The target is a ketosteroid isomerase-related protein from Streptococcus.

Target sequence, possibly a single domain: MGMIEMTVDYKELVAQSYQAMAEGRIADFKAYFADQLVWKEAEGFPYGGVYHGIDAVVDHVHSRLGSEWMDYQATPKAYFVSENQVVVHGQYSGTYKKTNKFFRADFAHFYRFDEAGKVVNFIQVVDSALVQAAMTL

Starting nanobody, numbered sequentially along the chain: QVQLVESGGGLVQAGGSLRLSCAASGSIYGSLVFGWYRQAPGKQRDFLAVILNPAYIKYADSVKGRFTISRDNAKNTAYLQMNSLKVEDTAVYYCAARPPRRPEEVYWGQGTQVTVSS

Predicted structure:
């Protein structure tokens, strides 16, 4: 009896969340995250810090990426899955409006899902030096 | 142990609709993945639909657009809305459930008969 259909595909959930953000579907993006989300943005990143709940993340990170950068993208390249955790290796790219400097930097994103299939923890790791260099004349 | 009780089956004319329910009880898990399967006489049990949450729903190609899976977490109950029923949809319909992180723990209901007449 094939039960593959009832095994949760956490990679698919994460991939869909990247697509929702890339397409500007913010309400859809928010639906992938648990109410009790803890999101750690790398301390060296311009919007670094620990955020509680996806609304805070969108308001303090994604909104600022959209307004302060041209063509800012998070491009996933490889997915690694262990039980209810997903690690994504990918690349950011974009141009900082105030300097007109382009950057490209590797990232790692760490996702942990709760029992309802929602992201409850997120950690960003990124080559912050490359991001900061783009922001400096 | 998790117990599943299906209801809502019966006799319906082609083109009609039925709504199946699957009530789960006895679960010690925070959430369950629910699935619907069916088995016609002499055939293998076929996958129809699966749900964990509104962002994680999948359908077999054969029923996509006609069947809708949903759930009510407060009642720990899953539903299968079946529209535009055809004679070939005649089968015993089974609810299945499993905890997301316990792949060896699959629970089945006893099944409910759906018969579609021309």
């Amino acid at each position: 009896m094939g039960m593959i259909e009832m095994t949760v595909d956490y990679k698919e959930l994460v991939a869909q969340s990247y697509q929702a953000m890339a397409e500007g579907r913010i309400a859809d993006f928010k639906a992938y995250f648990a109410d009790q989300l803890v999101w750690k943005e790398a301390e060296g990143f311009p919007y670094g810090g620990v955020y509680h709940g996806i609304d805070a993340v969108v308001d303090h990170v994604h909104s600022r990426l959209g307004s302060e950068w041209m063509d800012y993208q998070a491009t996933p390249k490889a997915y690694f899955v262990s039980e209810n955790q997903v690690v994504v290796h990918g690349q950011y790219s974009g141009t900082y409006k105030k300097t007109n400097k382009f950057f490209r930097a590797d990232f790692a994103h760490f996702y942990r899902f709760d029992e309802a299939g929602k992201v409850v923890n997120f950690i960003q790791v990124v080559d912050s030096a490359l991001v900061q260099a783009a922001m400096t004349l | 142990q998790v117990q599943l009780v299906e209801s809502g089956g019966g006799l319906v004319q082609a083109g009609g609709s039925l709504r199946l329910s699957c009530a789960a009880s006895g679960s010690i898990y925070g959430s369950l993945v629910f699935g619907w399967y069916r088995q016609a006489p002499g055939k293998q049990r076929d996958f129809l639909a699966v749900i964990l949450n509104p962002a994680y729903i999948k359908y077999a190609d054969s029923v996509k657009g006609r069947f809708t899976i949903s759930r009510d977490n407060a009642k720990n109950t899953a539903y299968l809305q079946m529209n535009s029923l055809k004679v070939e949809d005649t089968a015993v319909y089974y609810c299945a459930a499993r905890p997301p992180r316990r792949p060896e723990e699959v629970y089945w209901g006893q099944g409910t008969q759906v018969t579609v007449s021309s």

All structures and effects described here are computed predictions, not measurements, and real binding may differ.

## Trial 1: A55->V

In predicted binding, the A55->V variant is improved. The binder's A55, in CDR2, rests against target Y32. Valine keeps that contact and also reaches the neighbouring target A31, so its two extra methyl groups probably cover more of this nonpolar helical patch. The edit is carried forward.

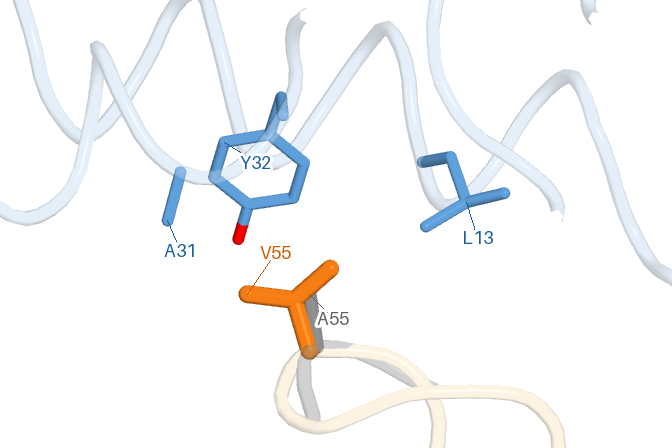
A55->V near target L13, A31 and Y32, with the old side chain in gray, the new one in orange and target residues in blue. Here and below, any dashes link polar atoms that lie close in one sampled model; the text goes by what most predictions agree on, which may be fewer bonds.

## Trial 2: N53->D

N53->D appears strongly detrimental to predicted binding. In the parent, N53 of CDR2 hydrogen-bonds to the backbone of target A116 and G117 and lies against target K118. The variant cannot be placed on the target with confidence. Aspartate has almost the same shape but cannot donate a hydrogen bond, and the nearby lysine does not seem to make up for that. The parent keeps N53.

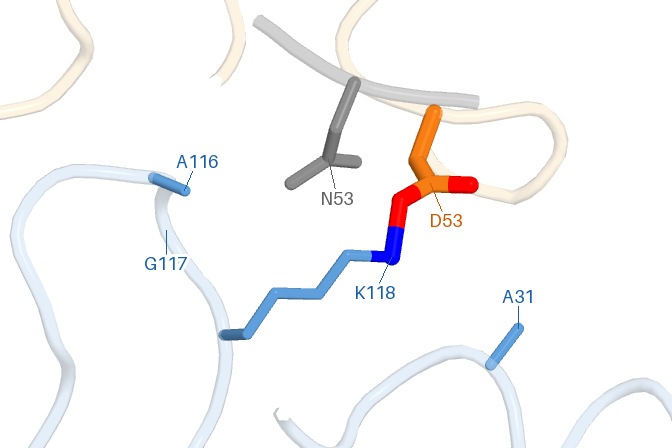
N53->D beside target A116, G117 and K118.

## Trial 3: R98->S

The predicted change in binding for R98->S is an increase. R98, in CDR3, touches target M6 and hydrogen-bonds to its backbone. Serine gives up the bond but still touches M6. Elsewhere in the binder, S31 gains contact with target E115 and P103 with target T7, while V50 eases off M6. A small residue may let the surrounding loops settle closer to the target. S98 joins V55 in the parent.

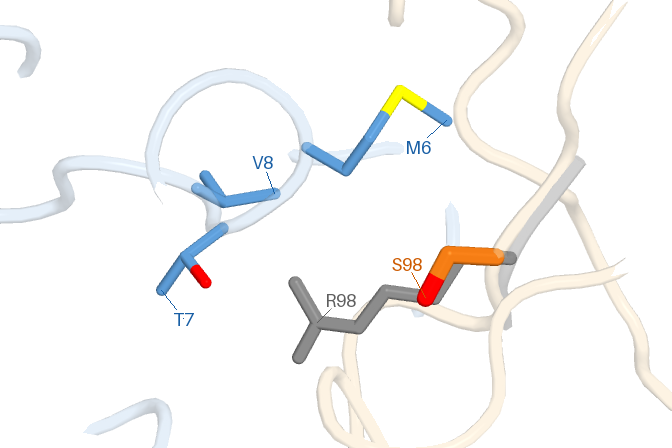
R98->S next to target M6, T7 and V8.

## Trial 4: L52->N

As far as binding goes, the L52->N variant is expected to be severely impaired. The binder's L52, in CDR2, sits against target V8, A116 and G117, bridging two loops. With asparagine, no reliable binding mode emerges. A polar amide is probably a poor substitute among these nonpolar neighbours, and the edit is dropped.

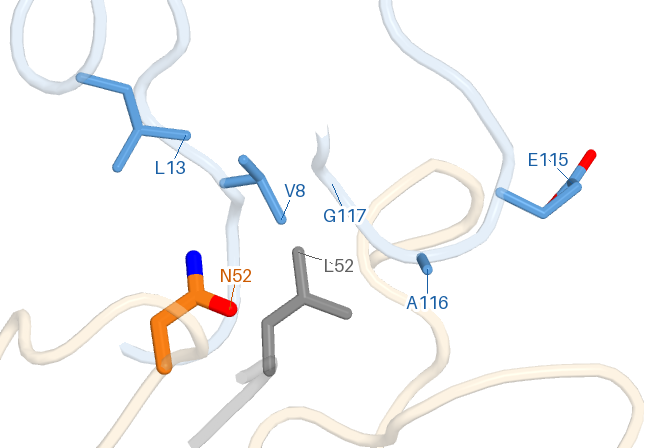
L52->N among target V8, L13, A116 and G117.

## Trial 5: V33->E

V33->E looks highly detrimental to modelled binding. V33, in CDR1, is one of several binder residues around target M6, and the glutamate variant has no dependable placement. A longer, charged side chain pressed against methionine would likely lose water without gaining a partner. V33 stays.

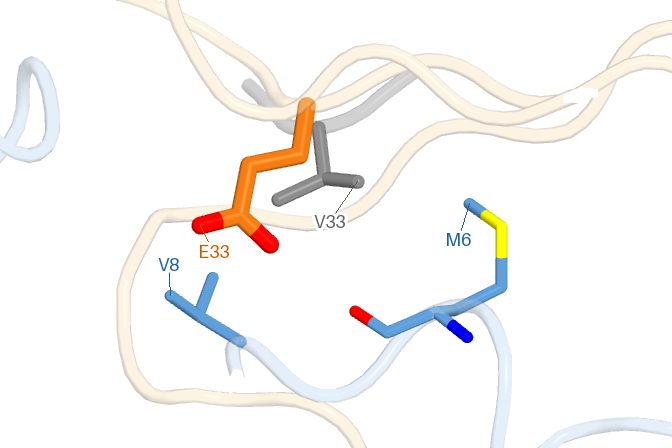
V33->E near target M6 and V8, with the variant laid onto the parent's pose.

## Trial 6: L52->Q

For L52->Q, the prediction is a large decrease in binding. Glutamine is longer than asparagine, yet the complex is again too uncertain to show what replaces leucine's contacts with target V8, A116 and G117. Since amides of both lengths fare badly, the position probably needs nonpolar character more than reach. The parent retains L52.

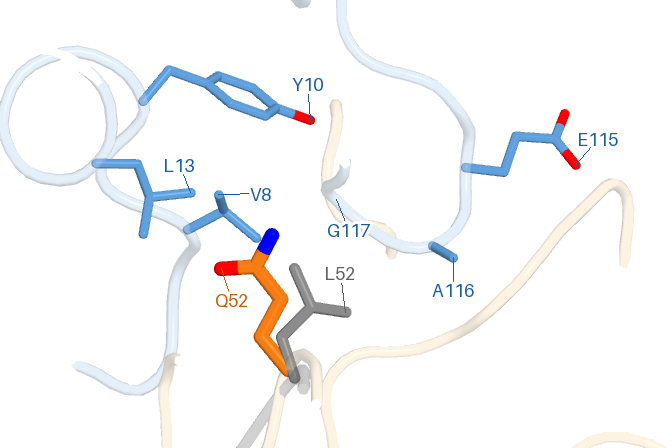
L52->Q among target V8, L13, A116 and G117.

## Trial 7: V33->Y

Binding-wise, the V33->Y variant is predicted to be impaired. Valine touches only target M6, whereas tyrosine also reaches target T7 and V8 and hydrogen-bonds to the backbone of target E5. The binder's V50 gains contact with E5, and its S98 trades packing on M6 for a hydrogen bond to that residue's backbone. However, binder Y56 loses its bond to the T7 backbone.

The ring may displace this stretch of the target enough to cancel its own gains. Together with the glutamate result, this suggests a compact, nonpolar residue suits position 33, and valine is kept.

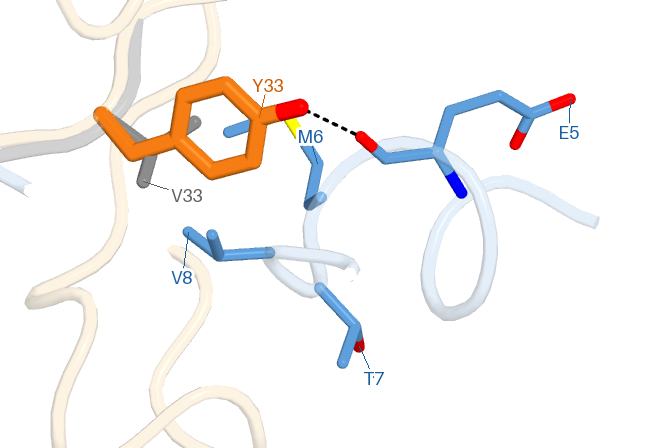
V33->Y alongside target E5, M6, T7 and V8.

## Trial 8: Y29->K/Y56->H/R101->T

Y29->K/Y56->H/R101->T appears very detrimental to computed binding. In the parent, Y29 of CDR1 only grazes target E115. Y56 of CDR2 lies against target V8, D9 and L13 and hydrogen-bonds to the backbone of target T7 and D9. R101 of CDR3 forms a salt bridge with target E83 and touches target N84.

The variant has no trustworthy pose. Histidine is probably too short to reproduce tyrosine's bonds, and threonine cannot form the salt bridge, but the effects cannot be separated. None of the edits is kept.

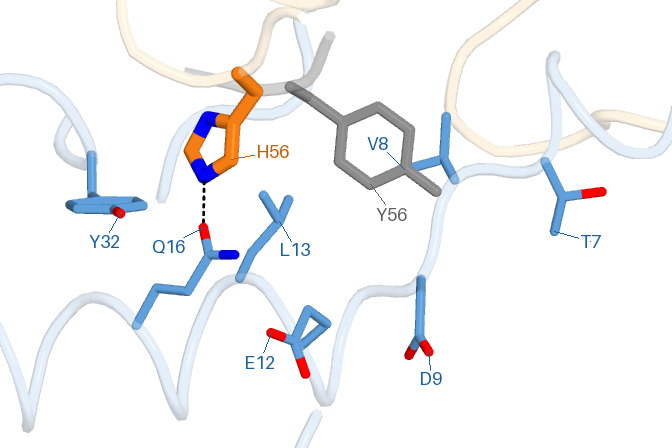
Y56->H, one of the trial's edits, near target T7, V8, D9 and L13.

## Trial 9: P100->H

The computed effect of P100->H on binding is a large decrease. P100, in CDR3, only brushes target V8, Y10 and E115. Histidine packs against all three and hydrogen-bonds to Y10 and to the backbone of target D114 and E115. The binder's S31 swaps its packing on E115 for hydrogen bonds to that residue's backbone, while binder G30 loses its bond to E115 and binder L52 loses contact with target A116.

These contacts do not readily explain so large a drop. Proline may hold CDR3 in shape, or histidine may push the target loop aside. P100 remains.

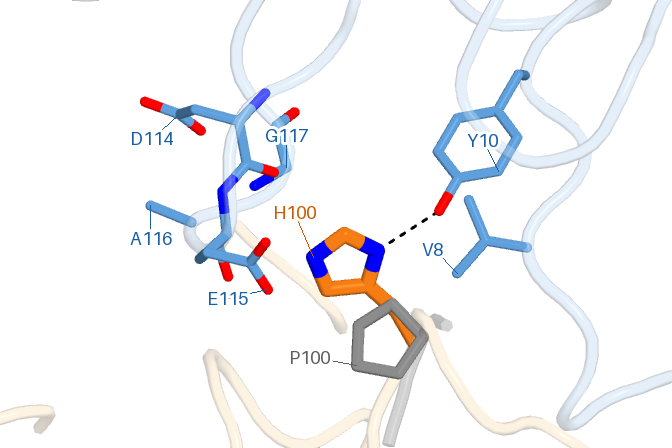
P100->H beside target V8, Y10, D114 and E115.

## Trial 10: G30->E/L52->I/R101->N

In modelled binding, the G30->E/L52->I/R101->N variant is greatly impaired, with no convincing pose. The backbone of G30, in CDR1, hydrogen-bonds to target E115, so glutamate here could bring like charges together. Isoleucine keeps binder position 52 nonpolar but branches closer to the backbone, which may alter its fit against target V8, A116 and G117. Asparagine removes the charge that pairs binder R101 with target E83. Any of these could contribute, and the parent is unchanged.

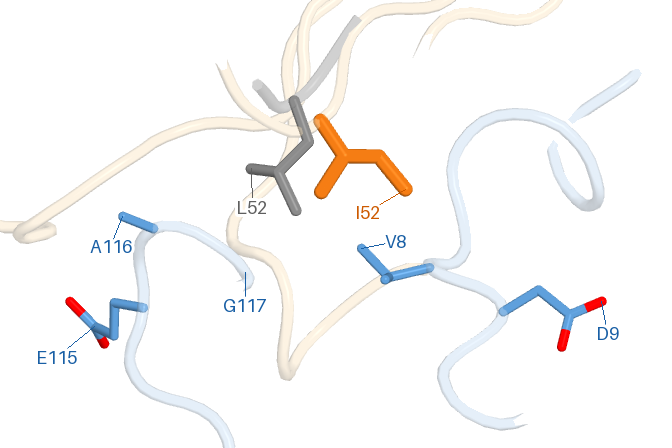
L52->I near target V8, A116 and G117, with the variant laid onto the parent's pose.

## Trial 11: V50->T/A96->F/R101->N

V50->T/A96->F/R101->N is expected to be highly detrimental to binding. V50, in CDR2, is at the edge of contact with target E5 and M6, and A96, in CDR3, lies directly against M6. The variant's position on the target is unresolved. Phenylalanine could crowd out the methionine, although threonine also adds polarity nearby and asparagine again forfeits the salt bridge to target E83. No single cause is established, and all three edits are dropped.

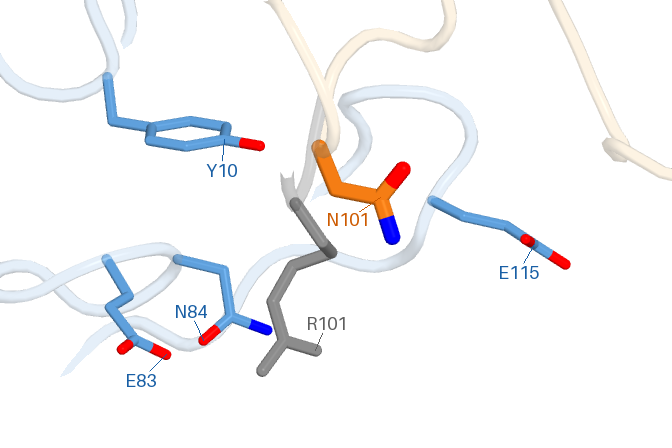
R101->N near target Y10, E83, N84 and E115.

## Trial 12: S98->F

For S98->F, modelled binding shows a large decrease. Phenylalanine touches target M6 as serine does, but the surroundings shift. The binder's V106 and W108 now meet M6, and its K58 forms a salt bridge with target E5. Meanwhile CDR1 loses its hold, with V33 leaving M6 and both G30 and S31 losing their contacts with target E115. Serine outperforms both arginine and phenylalanine, which suggests that bulk here interferes with the seating of CDR1. S98 is retained.

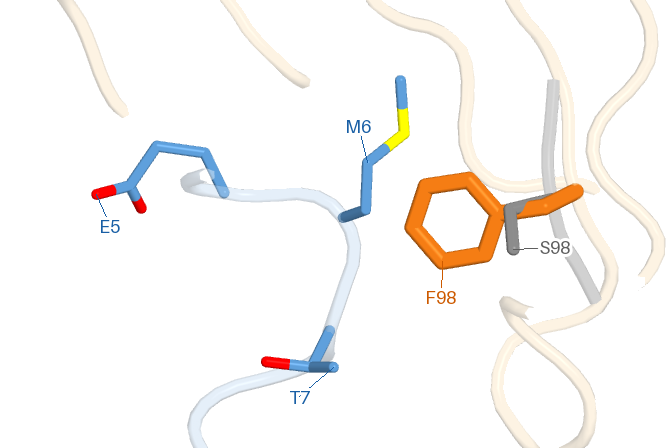
S98->F next to target E5, M6 and T7.

## Trial 13: G35->P/L52->I/Y56->S

Binding for the G35->P/L52->I/Y56->S variant is predicted to be badly impaired. The nanobody also adopts a different pose. Binder position 35, in CDR1, goes from skimming target M6 to touching target F80. I52 meets target V87, F110 and V125 in place of leucine's usual partners, and S56 merely brushes target I123.

Serine removes the aromatic ring that lay on target V8, D9 and L13, and proline may distort the binder's strand. The new contacts belong to another binding mode and say little about isoleucine at the original site. The parent stands.

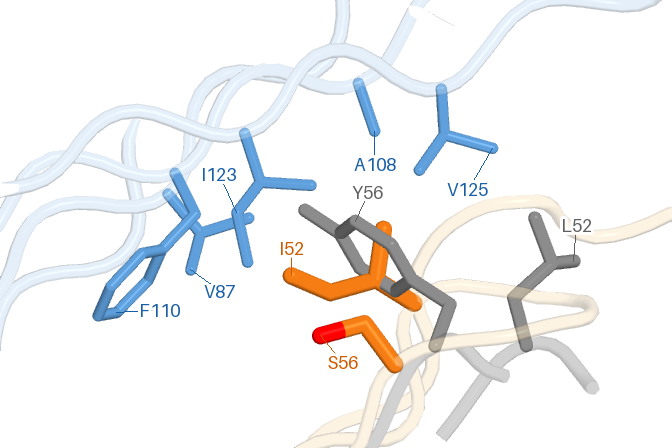
L52->I and Y56->S near target V87, F110, I123 and V125, with the parent laid onto the variant's pose.

## Trial 14: P54->E/V55->L/R101->F

P54->E/V55->L/R101->F appears beneficial to predicted binding. P54, in CDR2, has no consistent partner, whereas glutamate forms a salt bridge with target K118. L55 keeps valine's contacts with target A31 and Y32. F101 gives up arginine's salt bridge to target E83, but stays on target N84 and extends across target D114 and E115. The binder's P100 also settles against E115, while its Y37 loses contact with target M6.

The new charge pair and the broad aromatic contact are both plausible gains, though neither is tested alone. The E83 salt bridge seems dispensable in this combination. All three edits are carried forward.

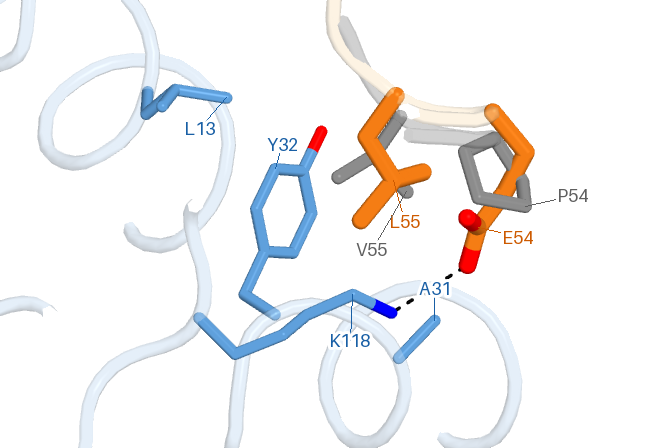
V55->L and P54->E near target A31, Y32 and K118.

## Trial 15: Y29->M/G35->D/F101->L

The expected change in binding for Y29->M/G35->D/F101->L is a large decrease, and no clear pose is found. In the parent, binder Y29 and G35 only just reach target E115 and M6, respectively. Aspartate at 35 could bury a charge beside the methionine, and leucine at 101 lacks the flat ring that spans target N84, D114 and E115. Their shares of the loss are unknown, and the edits are discarded.

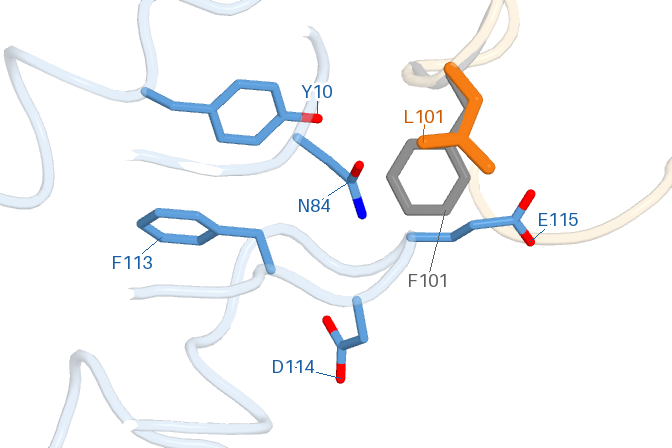
F101->L near target N84, D114 and E115, with the variant laid onto the parent's pose.

## Final design

The best design is the trial 14 variant, which differs from the start by P54->E/A55->L/R98->S/R101->F. Its predicted binding is far better than the starting nanobody's, and its interface is modelled with confidence.

Final sequence: QVQLVESGGGLVQAGGSLRLSCAASGSIYGSLVFGWYRQAPGKQRDFLAVILNELYIKYADSVKGRFTISRDNAKNTAYLQMNSLKVEDTAVYYCAASPPFRPEEVYWGQGTQVTVSS

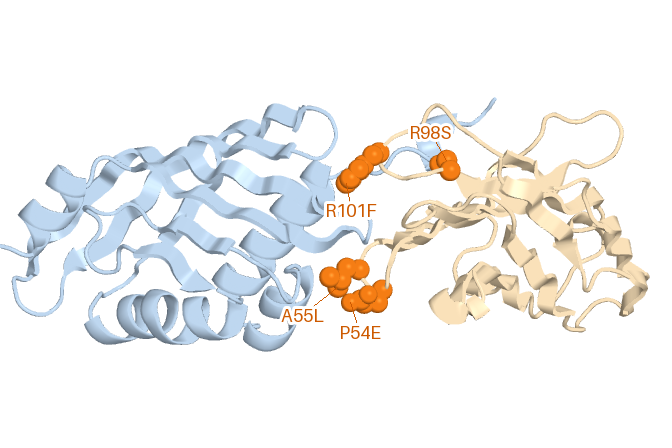
The whole final complex, with the target in pale blue, the binder in pale orange and the side chains that differ from the start as orange spheres.

## What the target asks of a binder

The predictions favor small side chains around target M6, here the binder's V33, A96 and S98. The binder's framework residues Y37 and F47 hold the adjacent target E5, while its V106 and P103 meet target M3 and T7.

In CDR2, they favor leucine at 52 against target V8, A116 and G117, and asparagine at 53 to hydrogen-bond to the backbone of the last two. Position 55 suits a nonpolar residue larger than alanine against target A31 and Y32. The best design also keeps binder Y56 on target V8, D9 and L13, and pairs binder E54 and K58 with target K118 and E12. In CDR3, proline is preferred to histidine at 100, and F101 covers target N84, D114 and E115. Support for E54, Y56 and F101 comes only from combined edits, and K58 is untested.

The predictions argue against polar amides at binder position 52, aspartate at 53, acidic or bulky residues at 33, and large residues at 98. Added contacts are not enough in themselves, since tyrosine at 33 and histidine at 100 each make more than the residue they replace, yet disturb their neighbours and weaken predicted binding.